# Nanobody recognition of a DUF2442 domain-containing protein

The target is a DUF2442 domain-containing protein from Cytophagales.

Target sequence: MKYERIPHITQILKVEPFKVTCLWNTGEVRVKEFEEDLKQWKADDYEMLLSLIDYDTFRYVSVGETGTLQWVNVPVTFTFDGETRTEPLDLDPIVLYETSKPLSAYRLVPVEEAA

Starting nanobody, numbered sequentially along its chain: QVQLVESGGGLVQAGGSLRLSCTASGRTLDNYAIAWFRQAPGKEREFLATVFWSTGRTYYMDSVKGRFTISRDKGKNTVYLQMDSLKPEDTAVYYCTASDGYGAGYRYWGQGTQVTVSS

In silico complex, binder last:
Amino acid sequence: MKYERIPHITQILKVEPFKVTCLWNTGEVRVKEFEEDLKQWKADDYEMLLSLIDYDTFRYVSVGETGTLQWVNVPVTFTFDGETRTEPLDLDPIVLYETSKPLSAYRLVPVEEAA
Amino acid sequence: QVQLVESGGGLVQAGGSLRLSCTASGRTLDNYAIAWFRQAPGKEREFLATVFWSTGRTYYMDSVKGRFTISRDKGKNTVYLQMDSLKPEDTAVYYCTASDGYGAGYRYWGQGTQVTVSS
Repeated sequence: MKYERIPHITQILKVEPFKVTCLWNTGEVRVKEFEEDLKQWKADDYEMLLSLIDYDTFRYVSVGETGTLQWVNVPVTFTFDGETRTEPLDLDPIVLYETSKPLSAYRLVPVEEAA
Repeated sequence: QVQLVESGGGLVQAGGSLRLSCTASGRTLDNYAIAWFRQAPGKEREFLATVFWSTGRTYYMDSVKGRFTISRDKGKNTVYLQMDSLKPEDTAVYYCTASDGYGAGYRYWGQGTQVTVSS
């Protein structure tokens, strides 16, 4: 019997200006690049997300309880079941998985002519 | 912003079937995941299944795999949850949510639709 596991992040391996390299429960190492996301967030004027344009804010990313990226330094207020709650900004792990790239996608650069 | 309207809940006998619908409006769903959750009385909210809109790739919890099928119809901007072989323990309020990968994750919820499975 075989199941597709629901993907979640087990570990952040590297944080760089606006990209994060993660180990997933699938055994994959994947890179999520946020440059296009940041452009879209700015264009849509998503105020809570605009704080992530500042790398001093962005770099404090961590793995949340749901196995995704979160920013405990960026609180978000939302309504559930008629109640208002405030929690750290986090991202959908399925969307992160689907929009990230495997590390192997970065292995196509030829190395034979290193100067 | 995406608005979601859930429908299709009701009372059904054990072993029966229901199809839930979740109709989206407001924005294109190209990089959205659409998910179903449920919450039984006195229990925590439980993730069930999701579909990534653009690829159609689906993900299921083991507890419902083989009995529940998530699908989408791009022409109707709708996600379905087909629930077969229903059991009394499937009784819950079922919620649809959508995520574009930012914001508070699955923190925006509609009113839900009640599913009651009698023995």

Every structure and outcome described here comes from computation, and no affinity has been measured.

## Trial 1: R57N and S99N

In the binder's CDR2, R57 lies against target E98 and forms a salt bridge with it. In CDR3, S99 touches and hydrogen-bonds to target D92. With R57N and S99N, affinity for the target will probably increase, and the variant becomes the baseline.

N57 replaces the salt bridge with a hydrogen bond to E98, while N99 rests against D92 without the serine's bond. Elsewhere, binder T55 gains a hydrogen bond to E98, and framework R45 pairs with target D81. The benefit may come from this wider set of polar contacts, but neither mutation can be credited alone.

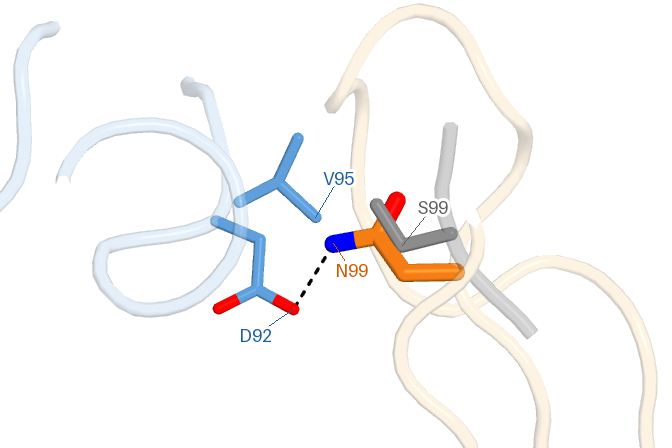
S99N beside target D92 and V95, with the old side chain in gray, the new one in orange and target residues in blue. The close-ups each come from a single predicted structure, whose polar contacts are dashed; the text goes by what most predictions agree on, which may be fewer bonds.

## Trial 2: Y59W and A104L

Y59, in CDR2, lies across target P7, I94 and E98 and hydrogen-bonds to E98. A104, in CDR3, only grazes target M48, L89 and D90. Together, Y59W and A104L amount to a predicted loss for binding, so the baseline stands.

W59 extends to target I6 and Y97 but loses the hydrogen bond, and L104 reaches target V76. The added nonpolar contact may not compensate for the missing bond, although the leucine could also be responsible.

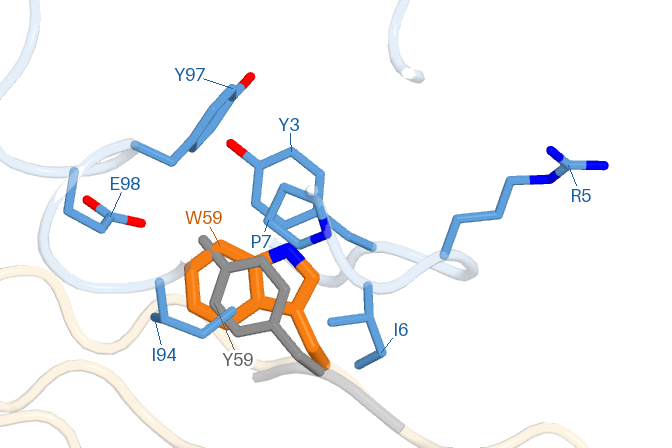
Y59W with target I6, P7, I94, Y97 and E98.

## Trial 3: N57Y

Binder N57 touches and hydrogen-bonds to E98, on a target helix. Under N57Y, predicted affinity moves sharply downward, and the asparagine stays.

No reliable bound arrangement emerges. Both arginine and asparagine can engage E98 from this position, so a plausible explanation is that a rigid ring fits poorly and carries its hydroxyl beyond the carboxylate.

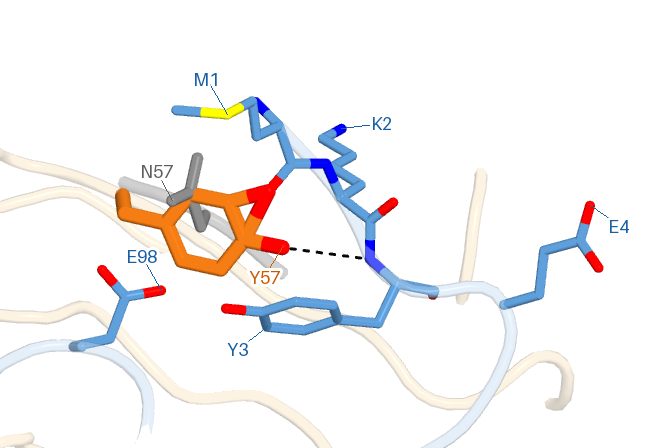
N57Y with target E98 and residues M1 to E4.

## Trial 4: T28S and Y106A

Neither T28 in CDR1 nor Y106 in CDR3 makes a persistent target contact in the baseline. If the binder undergoes T28S and Y106A, its complex is expected to form more readily. Both mutations are carried forward.

S28 and A106 make no lasting contact either, so the contacts do not explain the gain. Removing a large ring might help CDR3 settle, but the two mutations are not tested apart.

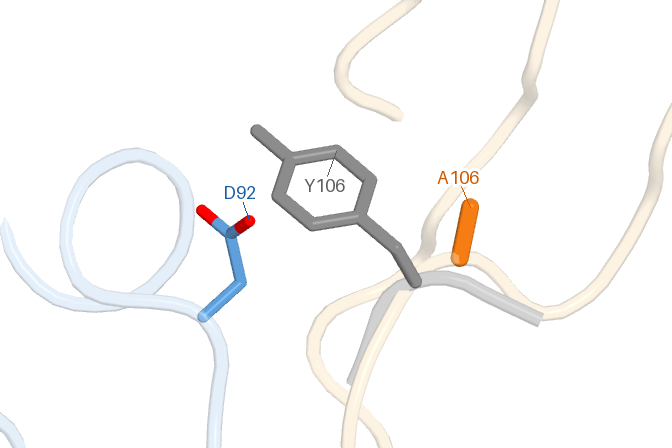
Y106A and target D92.

## Trial 5: Y102S and R107L

Y102, in CDR3, nestles against target W41, Y46 and L49 and hydrogen-bonds to W41. R107, later in the same loop, has no consistent partner. For Y102S with R107L, the predicted call is greatly reduced binding, and neither is kept.

The variant cannot be placed on the target with confidence. Serine is probably too small and polar to cover the hydrophobic patch around W41, though a contribution from R107L cannot be excluded.

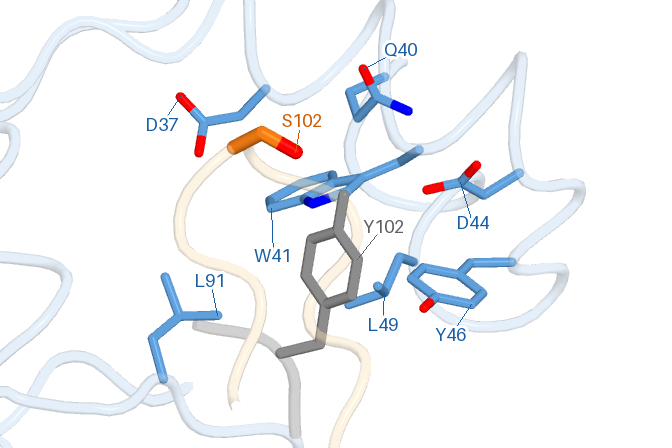
Y102S laid onto the earlier design's pose, with target W41, Y46 and L49.

## Trial 6: F52W and A104Y

F52, in CDR2, rests on target V95 and E98, while binder A104 hydrogen-bonds through its backbone to target D90. With F52W and A104Y, affinity will probably fall steeply. The baseline is unchanged.

The bound geometry becomes uncertain. Tryptophan may crowd the target helix, or tyrosine may displace the CDR3 backbone from D90. This pair cannot distinguish the two possibilities.

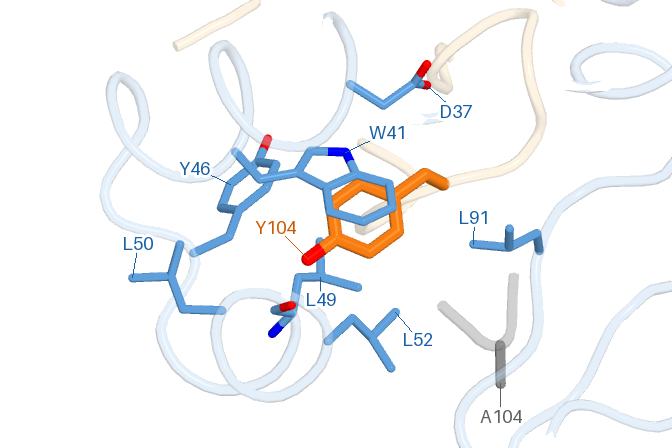
A104Y laid onto the earlier design's pose, with target residues including W41, Y46, L49 and L91.

## Trial 7: R27D

R27, in CDR1, forms a salt bridge with target D44. As modelled, R27D makes little difference to binding, and the baseline keeps its arginine.

D27 has no regular target partner. Binder M61 also loses contact with target I6, as does binder Y102 with target L49. That even charge reversal is tolerated suggests the salt bridge contributes little, as is common for ion pairs exposed to water.

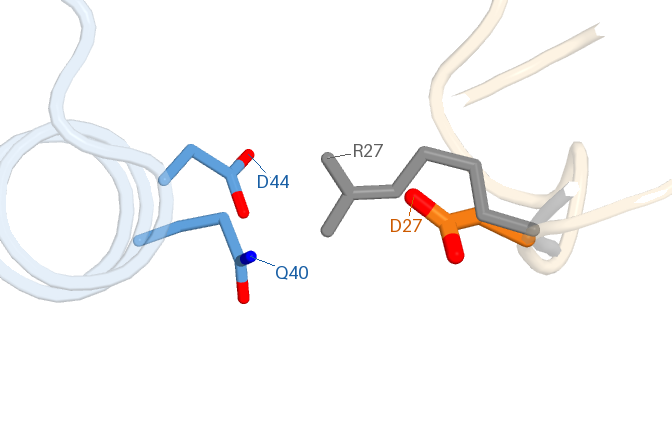
R27D with target Q40 and D44.

## Trial 8: F52N

Binder F52 lays its ring against V95 and E98 on the target helix. Under F52N, computed affinity drops a long way, so the phenylalanine remains.

No convincing complex is found. A short polar amide probably cannot replace the flat nonpolar face that covers the valine and the glutamate's carbon chain. Because the mutation is made alone, it shows directly how sensitive this position is in the predictions.

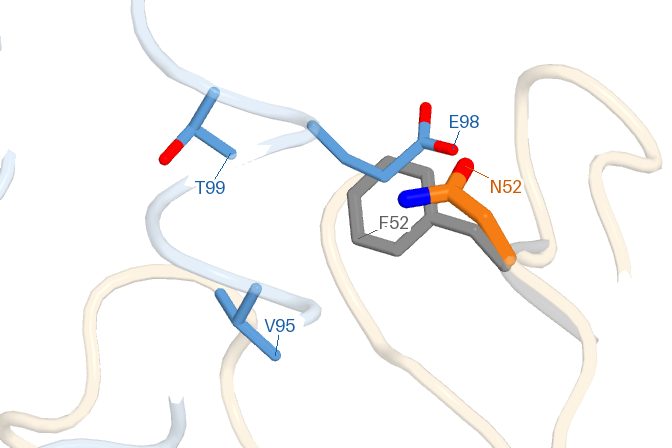
F52N laid onto the earlier design's pose, with target V95, E98 and T99.

## Trial 9: Y102L

Binder Y102 contacts target W41, Y46 and L49, with a hydrogen bond to W41. If it becomes leucine, the complex is predicted to form more readily. Y102L joins the baseline.

L102 keeps all three neighbours and gives up the hydrogen bond. The patch therefore seems to need nonpolar bulk more than a ring or a hydroxyl, which also fits the result with serine. The branched side chain may simply fit it more closely.

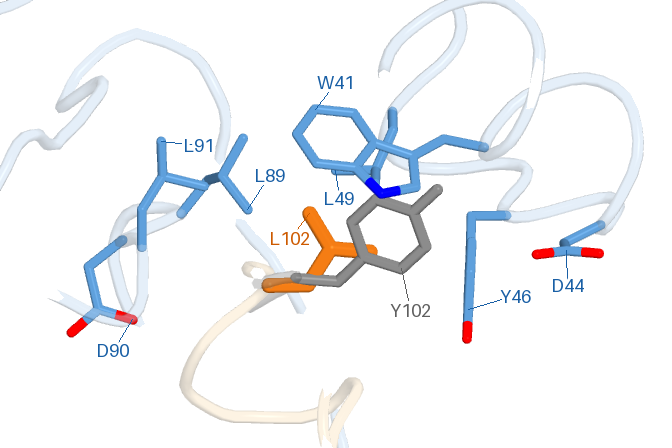
Y102L among target residues including W41, Y46, L49 and L91.

## Trial 10: Y59D and G101N

Binder Y59 spans target P7, I94 and E98 and hydrogen-bonds to E98. G101, in CDR3, makes a main-chain hydrogen bond with the backbone of target D92. For Y59D with G101N, the prediction is much weaker binding, and the baseline is retained.

The variant has no dependable position on the target. Aspartate removes the ring and brings negative charge near E98, while asparagine may restrict a backbone conformation that glycine allows. Either could account for the loss.

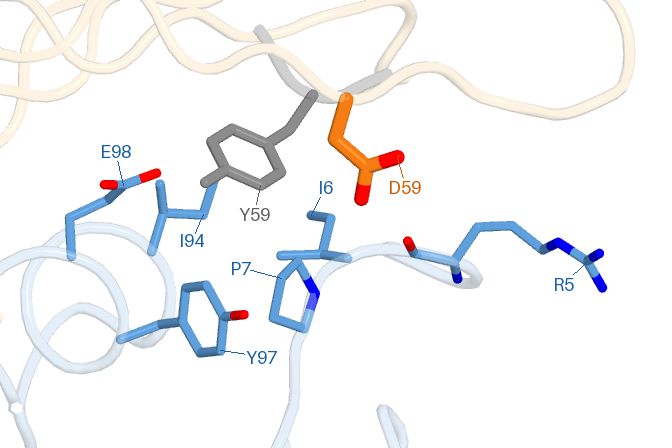
Y59D with target P7, I94, Y97 and E98.

## Trial 11: F52T and G101R

In the present baseline, binder F52 covers target V95, E98 and T99, and binder G101 bonds to the target's D92 backbone. With F52T and G101R, affinity will probably decrease greatly. Neither mutation is adopted.

How this variant would bind is unresolved. Threonine, like asparagine, probably leaves too much of the helix uncovered. Arginine might suit the nearby acidic residues electrostatically, yet there may be no room for it where the backbones meet.

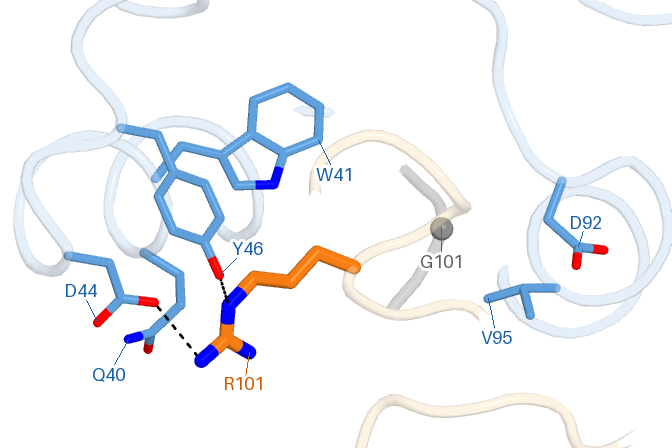
G101R with target W41, D44, Y46, D92 and V95.

## Trial 12: D100W and R107D

D100, in CDR3, hydrogen-bonds to target W41 but sits near the like charge of target D44. Binder R107 now forms a salt bridge with target D92. D100W with R107D is a predicted setback for binding, so the baseline stays.

W100 spreads over target Q40, W41, D44 and Y46, and D107 touches and hydrogen-bonds to Y46. Binder L102 adds target M48, while binder F52 loses target T99. The new contacts apparently fail to offset the lost bond to W41 and the acid substituted for D92's partner.

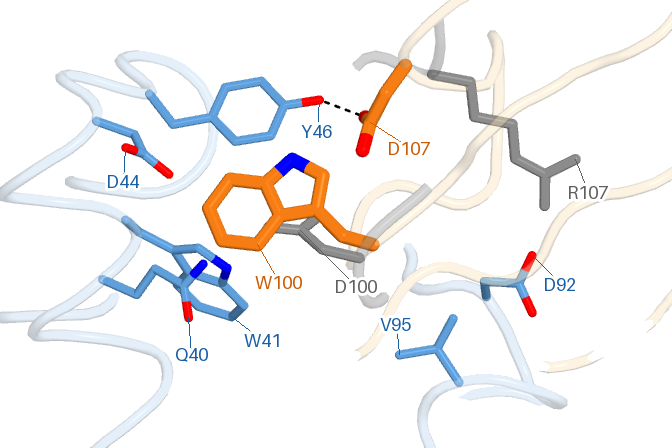
D100W and R107D with target Q40, W41, D44, Y46 and D92.

## Trial 13: Y59L

Binder Y59 combines contact with target P7, I94 and E98 with a hydrogen bond to E98. Under Y59L, modelled affinity declines, and the tyrosine is kept.

L59 retains I94 but otherwise turns to target Y3, R5 and I6. Binder N57 picks up Y3, and binder T50 loses I94. Leucine, tryptophan and aspartate all lack the phenolic hydroxyl, so this site probably favors a ring that can also donate a well-placed bond to E98.

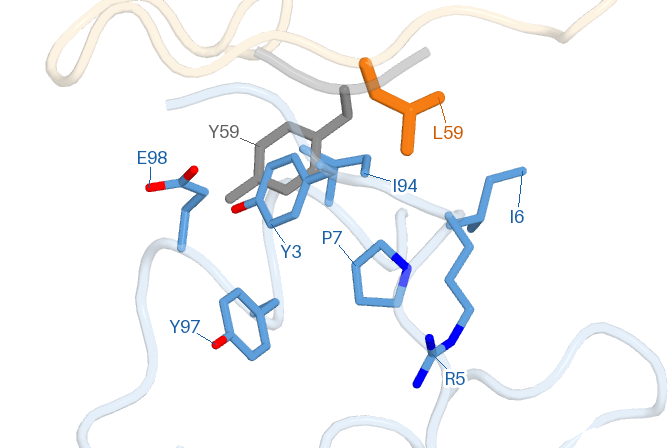
Y59L with target Y3, R5, I6, P7, I94 and E98.

## Trial 14: T55E and D100L

T55, in CDR2, hydrogen-bonds to target E98. Binder D100 bonds to target W41 while lying close to target D44. If the binder undergoes T55E and D100L, its complex is expected to form less readily. The baseline holds.

E55 scarcely reaches E98, and L100 rests on target Y46. Binder Y32 gains a hydrogen bond to Y46, and binder A33 meets target I94. Losing both original bonds and placing an acid near E98 probably outweighs these additions and any relief of repulsion with D44.

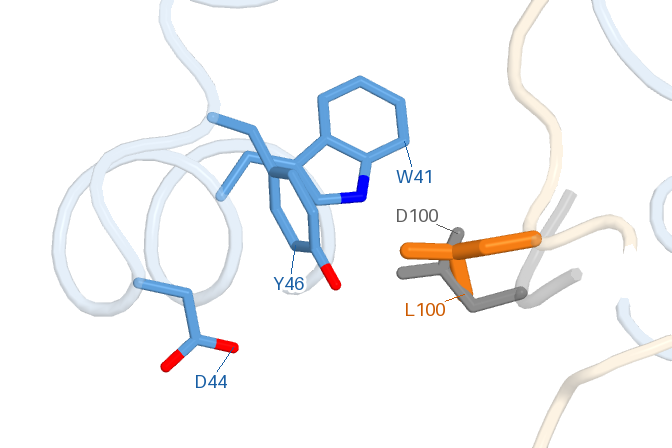
D100L with target W41, D44 and Y46.

## Trial 15: A104H and R107H

Binder A104 touches target F78 and bonds through its backbone to target D90, while binder R107 pairs with target D92. For A104H with R107H, the predicted call is essentially unchanged binding, and the baseline is not replaced.

H104 only brushes D90, and H107 only brushes D92. The contacts do not explain why so little is lost. The result suggests that neither the small size of alanine nor this salt bridge is indispensable.

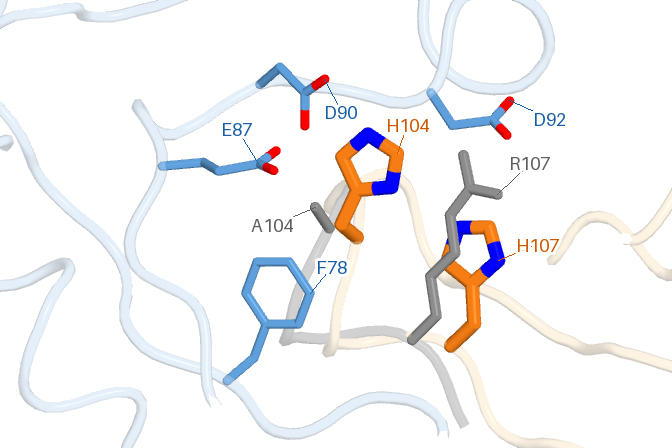
A104H and R107H with target F78, E87, D90 and D92.

## Trial 16: R27Y and F52H

Binder R27 pairs with target D44, and binder F52 lies on target V95, E98 and T99. With R27Y and F52H, affinity will probably be far lower, and both are discarded.

The binder shifts on the target, separating its D100 from target D44. Y27 finds no lasting partner, and H52 keeps only E98. Since R27D is tolerated, the likelier cause is histidine, whose smaller, more polar ring no longer covers V95.

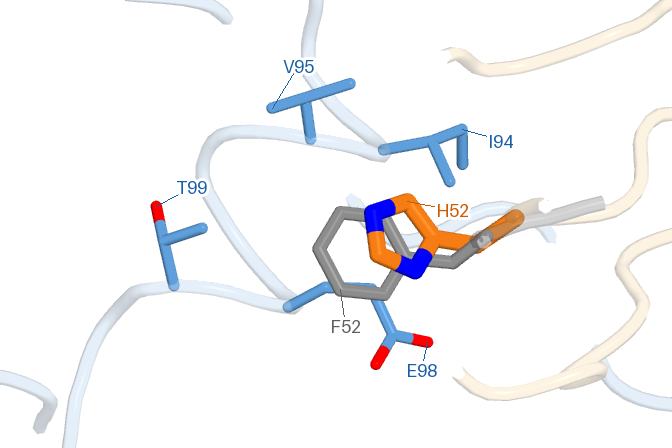
F52H with target I94, V95, E98 and T99.

## What this target asks of a binder

The best design comes from trial 9 and carries T28S, R57N, S99N, Y102L and Y106A. It is predicted to bind far better than the starting nanobody, with a confidently modelled interface.

Final sequence: QVQLVESGGGLVQAGGSLRLSCTASGRSLDNYAIAWFRQAPGKEREFLATVFWSTGNTYYMDSVKGRFTISRDKGKNTVYLQMDSLKPEDTAVYYCTANDGLGAGARYWGQGTQVTVSS

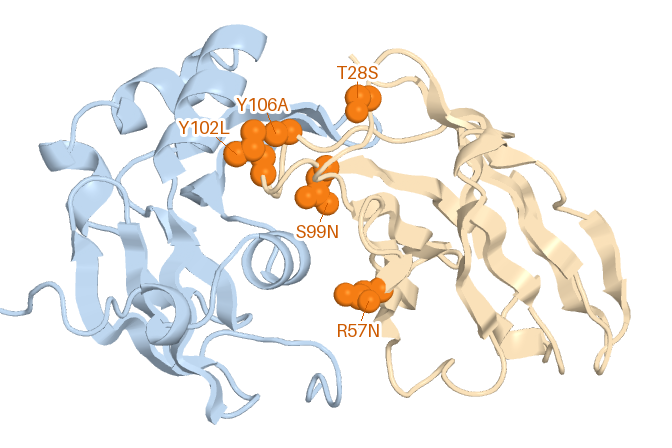
The whole final complex, with the target in pale blue, the binder in pale orange and side chains that differ from the start as orange spheres.

On the target helix bearing I94, V95 and E98, the predictions favor phenylalanine at binder position 52 and tyrosine at 59, with the small hydrogen-bond donors T55 and N57 around E98. They disfavor smaller polar residues at 52, tyrosine at 57 and leucine at 59.

At the target's W41, Y46 and L49 patch, they favor a nonpolar residue at binder position 102, with leucine ahead of tyrosine. The preferred CDR3 also keeps D100 bonded to target W41, N99 against target D92, and backbone bonds from G101, G103 and A104 to target D92 and D90. Variants that replace D100 or G101 fare worse, though each carries a second mutation. Framework contacts, including binder R45 and W109 on target F80, persist but are untested.

The salt bridges from binder positions 27 and 107 appear dispensable. Overall, the predictions favor well-fitted nonpolar side chains with hydrogen bonds to E98, and weigh against adding bulk merely to touch more of the target or placing acids near its acidic residues D92 and E98.